Side-chain recognition between a nanobody and a DUF2218 protein

Target, a DUF2218 domain-containing protein from Roseateles (possibly one domain of it): MFTAQSHISTERADAFLFKLCKHFGRKVPVQFDASQGEVQFDAGLCRMQSQDGRLLFTCSATDRDSALMLTRIIDGHMAMLMKQPDLSLDWQWGSTDSPAAAGAFVPR

Starting binder, a nanobody (VHH): QVQLVESGGGLVQAGGSLRLSCAASGFTSSIVNMAWYRQAPGKEREWVAAIYVFDGSIKYADSVKGRFTISRDNAKNTVYLQMNSLKPEDTAVYYCYVRSLRTYWGQGTQVTVSA

Residues are numbered sequentially along each chain, not by an antibody scheme. All structures here are computed, and the effect of each mutation is deduced from how the modelled interface is rated, not from experiment.

The site on the target is largely helical. It comprises a stretch around H23, F24 and K27, another from L68 to M80, the strand residue F41 with neighbouring D42 and A43, and a loop from P85 to S88. In the starting complex, the binder's CDR1 meets target R72 and I73, while CDR2 lies against H23, F24, K27, F41, I73, H77 and M80. CDR3 reaches L68, D75, G76 and the loop, and framework residues touch M80, P85 and D86. Each round tests a mutation on the incumbent, the best design so far.

1. R99P, in CDR3, is predicted to destabilize the complex. The binder's arginine lies along target D75 and G76 and hydrogen-bonds to S88 and to the backbone of P85 and L87, tying a helix to the adjacent loop. With proline, no reliable binding geometry emerges. Proline has neither the reach nor the hydrogen-bond donors of arginine, which probably accounts for the loss. The starting design remains the incumbent.

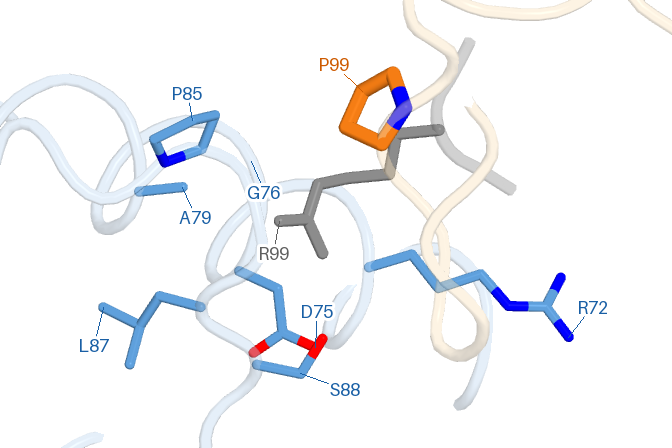
R99P, with the variant overlaid on the earlier design's pose near target D75, G76, P85, L87 and S88; the old side chain is gray, the new one orange and target residues blue. Dashes in these pictures mark polar contacts in a single prediction; the description keeps to bonds found in a majority of the models.

2. T103I, also in CDR3, is predicted to stabilize the complex. Threonine hydrogen-bonds to target D86, whereas isoleucine rests against the same residue through van der Waals contact. Further off, binder F54 exchanges target I73 for V28. A hydrogen bond at an interface competes with bonds to water and may be worth little, so the larger nonpolar surface could be the better bargain. T103I is carried forward.

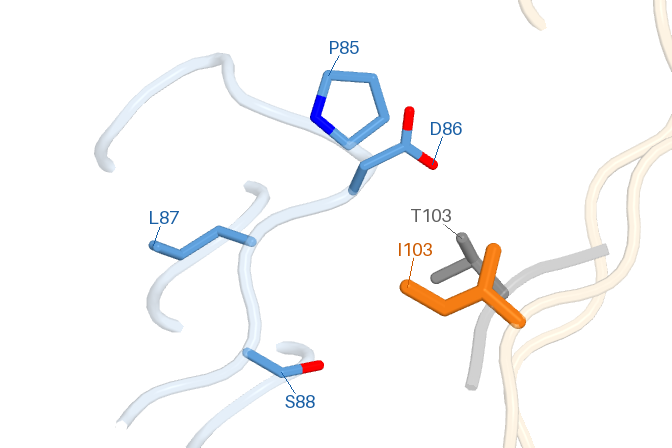
T103I beside target P85, D86, L87 and S88.

3. For V32E, in CDR1, the prediction is a strongly destabilized complex. The binder's valine nestles against target M69, R72 and I73, and the glutamate variant cannot be placed with any certainty. Although R72 offers an opposite charge, the surroundings are largely nonpolar, and stripping water from a carboxylate probably costs more than any pairing returns. V32 stays.

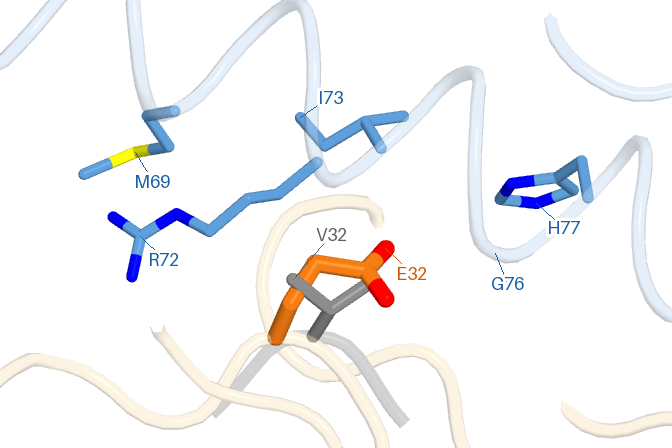
V32E among target M69, R72, I73, G76 and H77.

4. V32D is likewise predicted to destabilize the complex severely. Aspartate is closer to valine in size, yet again no dependable arrangement replaces the contacts with target M69, R72 and I73. Since shortening the acid does not help, the charge, or the loss of valine's nonpolar branches, is a likelier cause than length alone.

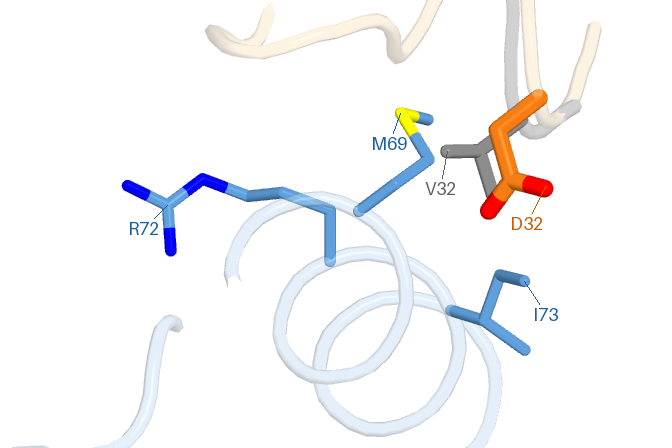
V32D, with the variant overlaid on the earlier design's pose beside target M69, R72 and I73.

5. D55A, in CDR2, brings a large predicted stabilization. The binder's aspartate touches target K27 but forms no salt bridge with it. Alanine instead settles against H23 and F24, and neighbouring binder F54 moves from target V28 and F41 to M69 and I73. A methyl group plausibly suits these rings better than a carboxylate that needs water or a close partner. The incumbent now carries T103I and D55A.

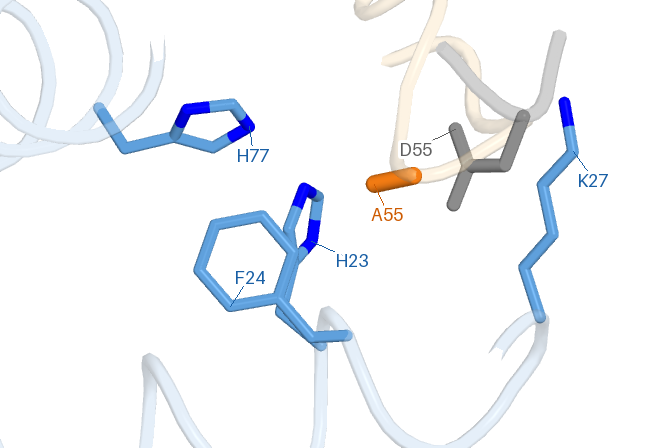
D55A, with the old binder overlaid on the new pose near target H23, F24, K27 and H77.

6. S30I, in CDR1, is predicted to destabilize the complex markedly. Serine and isoleucine both touch target M69, so the added bulk finds no new partner. In CDR2, binder F54 leaves M69 for F24 and F41, and A55 loses F24. A side chain that branches close to the backbone may disturb how the two binder loops sit together. The mutation is discarded.

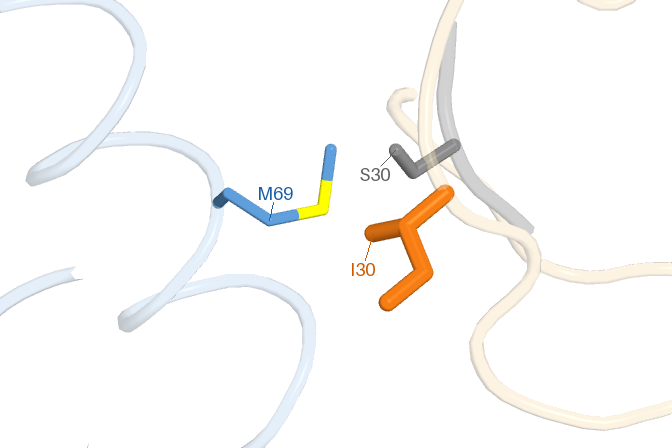
S30I next to target M69.

7. With L101E, in CDR3, the computed complex is much less stable. Leucine contacts target L68 and P107, and its backbone hydrogen-bonds to R72. Glutamate gives up all of this and only grazes R72. As at position 32, an acid near that arginine appears to be a poor substitute for a well-fitted aliphatic group. L101 is retained.

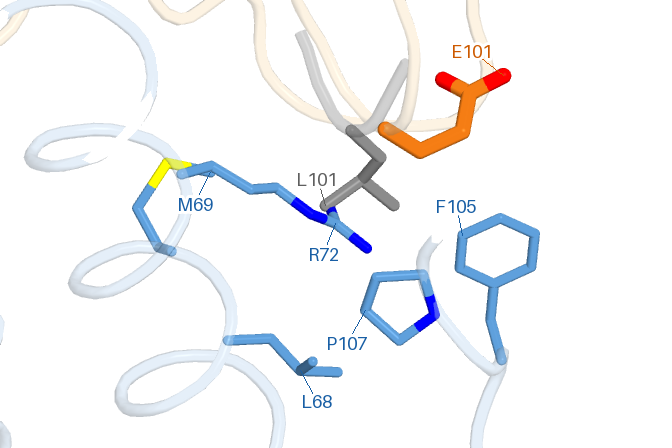
L101E near target L68, M69, R72, F105 and P107.

8. S29G, in CDR1, is predicted to destabilize the complex. Both residues merely brush target M69, so the direct contacts explain little. The differences lie in CDR2, where binder Y52 loses target H23 and A55 loses F24. Glycine may loosen CDR1 and thereby unsettle its neighbour, though this is conjecture. The incumbent is unchanged.

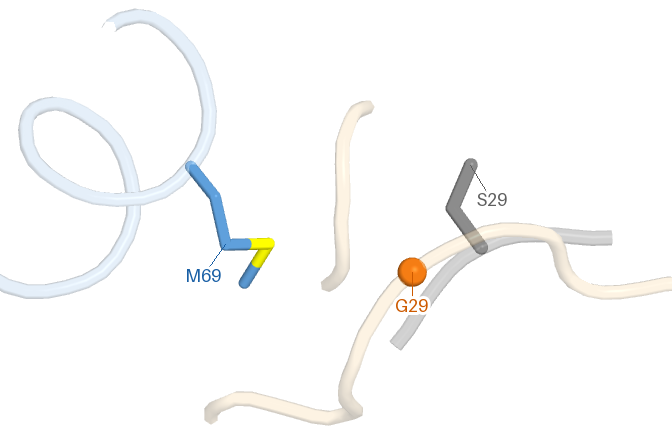
S29G next to target M69.

9. A large loss of predicted stability follows S57M, in CDR2. The serine hydroxyl hydrogen-bonds to target H23, while methionine finds no lasting partner on the target. Binder F54 also parts from M69, and A55 from F24. In contrast to round 2, a hydrogen bond is surrendered with no new packing in return, which may explain the different result. S57 stays.

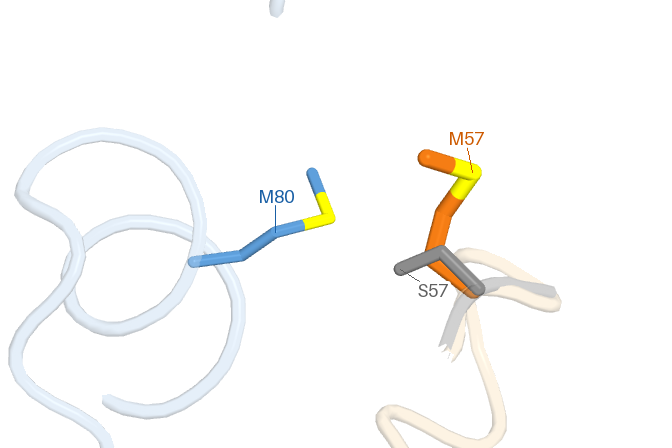
S57M, with the old binder overlaid on the new pose near target M80.

10. S30R, in CDR1, is predicted to stabilize the complex. Arginine keeps the contact that serine makes with target M69 and adds a salt bridge to D42. Its slender, flexible stem can lie beside the methionine while the charged tip reaches the acid, and this pairing is the likely source of the gain. S30R joins T103I and D55A in the incumbent.

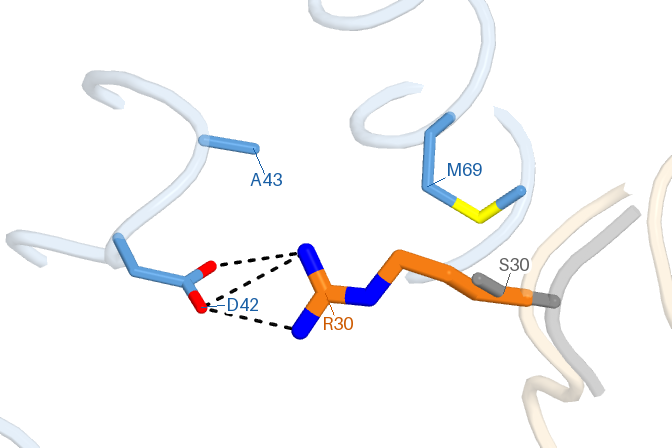
S30R with target D42, A43 and M69.

11. V32K is predicted to destabilize the complex greatly. In the incumbent, the binder's valine sits against target R72 and I73; with lysine, the binder has no trustworthy placement. Repulsion from R72 may contribute, but both acids fare badly too. The simplest reading is that this position needs a compact nonpolar group and accepts charge of neither sign. V32 is kept.

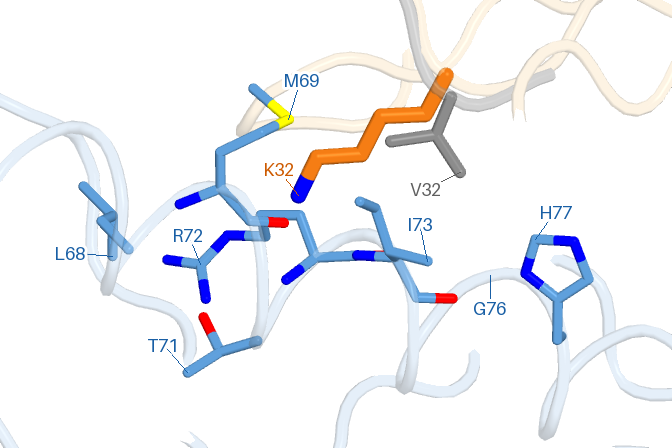
V32K, with the variant overlaid on the earlier design's pose near target M69, R72, I73 and H77.

12. For R99L, the computed destabilization is large. Leucine could in principle cover part of target D75 and G76, but it cannot reproduce the arginine's hydrogen bonds to P85, L87 and S88, and no convincing complex forms. Because leucine lacks proline's backbone restriction, the two rounds together point to the loss of the long, polar side chain as the common cause. R99 is kept.

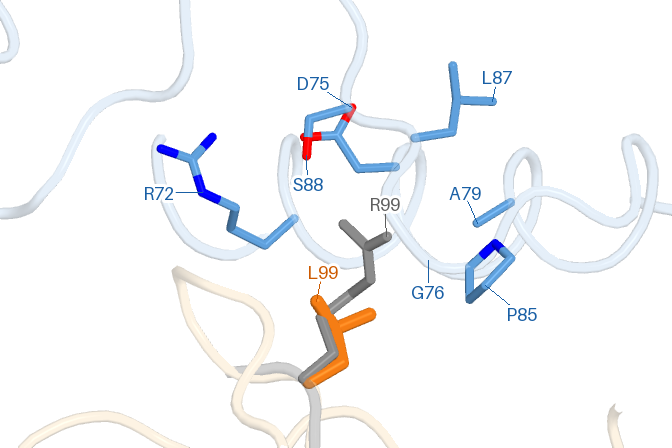
R99L, with the variant overlaid on the earlier design's pose near target D75, G76, P85, L87 and S88.

13. F54N, in CDR2, sharply lowers the predicted stability of the complex. The binder's phenylalanine spans target F41, M69 and I73, a hydrophobic patch where strand meets helix. Asparagine reaches only I73. A small polar amide presumably leaves much of the patch uncovered and gains little from the part it does touch. The incumbent stands.

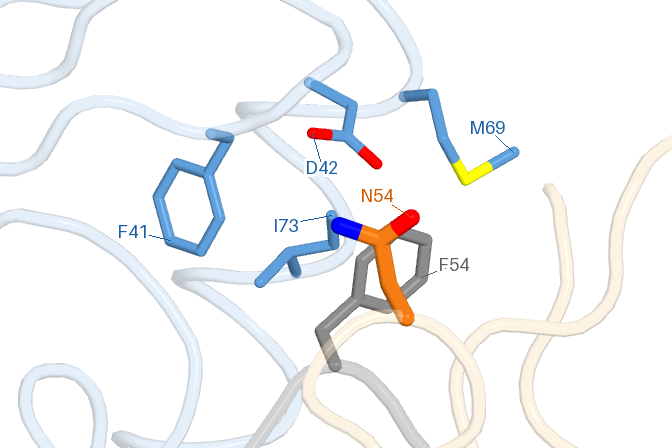
F54N facing target F41, D42, M69 and I73.

14. L101W is predicted to destabilize the complex substantially. Leucine here contacts target L68 and M69. Tryptophan keeps L68 and the backbone hydrogen bond to R72, but leans on R72 in place of M69, and binder R30 loses its salt bridge to D42. The bulky ring may shift the binder enough to break that pair. Together with round 7, this suggests that size and shape matter as well as hydrophobicity. L101 stays.

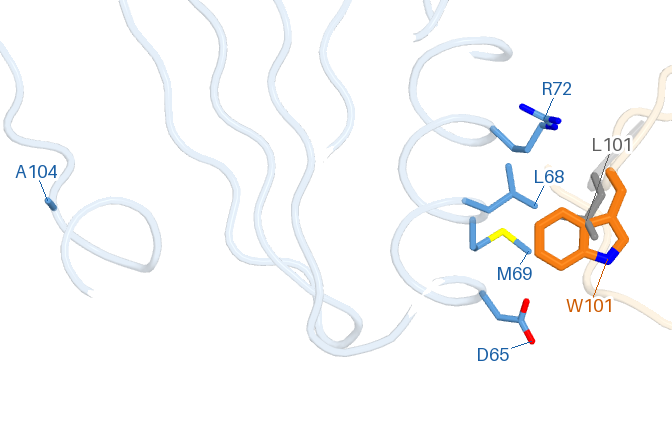
L101W near target D65, L68, M69 and R72.

15. A55D, which restores the starting residue, is predicted to destabilize the complex strongly. Alanine's packing against target H23 and F24 gives way to a hydrogen bond with H23 and a contact with K27. Binder F54 slides from M69 toward K27 and V28, Y52 loses H23, and the salt bridge from binder R30 to target D42 breaks. The result mirrors round 5 and suggests that aspartate draws CDR2 into a poorer position, despite the new hydrogen bond. A55 is retained.

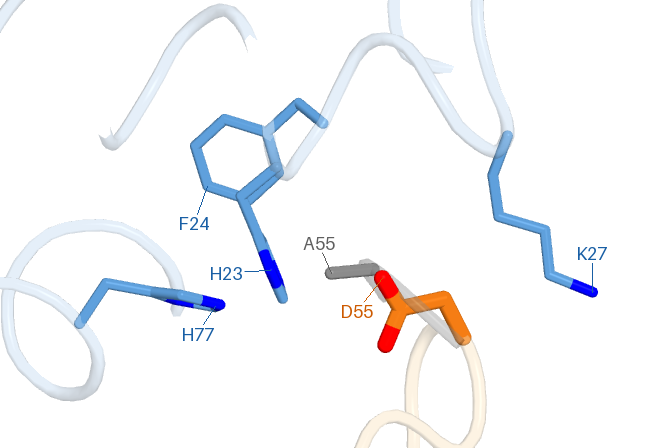
A55D near target H23, F24, K27 and H77.

16. R102M, in CDR3, leaves the modelled complex less stable. Neither arginine nor methionine keeps a persistent contact with the target, and the only change at the interface is that binder Y52 loses target H23. The contacts do not explain this outcome; an indirect effect on loop shape or overall charge is possible. R102 stays.

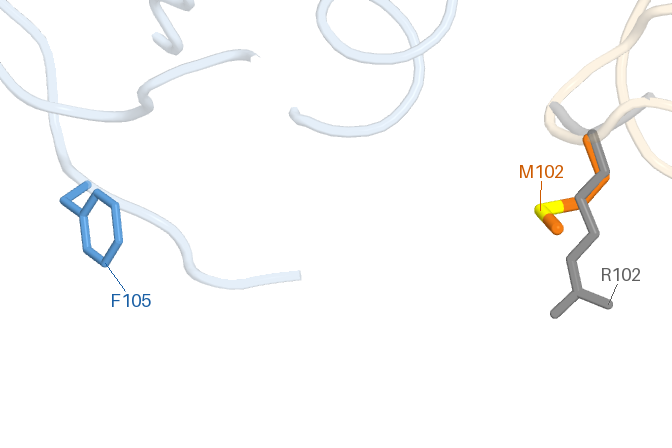
R102M near target F105.

17. R30V is predicted to destabilize the complex heavily. Valine still touches target M69 but cannot form the salt bridge with D42, and binder F54 loses M69. That same F54 contact disappears with isoleucine in round 6, so branching near the backbone may impose a cost beyond the missing charge. R30 is retained.

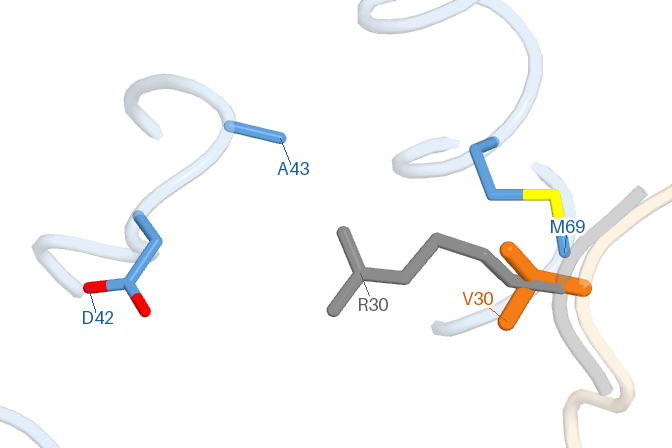
R30V with target D42, A43 and M69.

The best design overall carries S30R, D55A and T103I. Its complex is predicted to be far more stable than the starting one, and its interface is modelled with confidence.

Final binder: QVQLVESGGGLVQAGGSLRLSCAASGFTSRIVNMAWYRQAPGKEREWVAAIYVFAGSIKYADSVKGRFTISRDNAKNTVYLQMNSLKPEDTAVYYCYVRSLRIYWGQGTQVTVSA

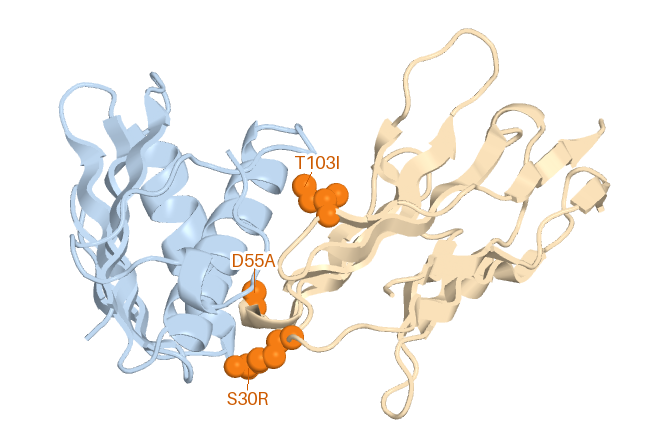
The whole final complex, with the target in pale blue, the binder in pale orange and the side chains that differ from the start as orange spheres.

The predictions favor a binder that covers the target's nonpolar helical surface with closely fitted side chains and anchors it with arginines. Binder position 32 calls for a compact hydrophobic residue against target R72 and I73, position 54 for an aromatic ring across F41, M69 and I73, and position 101 for a leucine-sized group at L68 and M69. Alanine at 55, beside target H23 and F24, gives the largest predicted gain. Arginine is favored at 99, where it bonds to the target's P85 to S88 loop, and at 30, where it pairs with D42. At 103, isoleucine is preferred to threonine against target D86. Binder Y37, Y97 and W105 around target P85, and Y52 against H23, H77 and M80, complete the core of the interface but are untested.

The same predictions argue against charge at binder position 32, acids at 55 or 101, tryptophan at 101, a small polar group at 54, valine or isoleucine at 30, and nonpolar replacements at 99. They also favor leaving S29, S57 and R102 in place, even though S29 and R102 make little or no contact. Above all, a nearby K27 or R72 on the target is not reason enough to supply an acid: the charges favored at this interface are those that reach a specific partner while preserving the packing around them.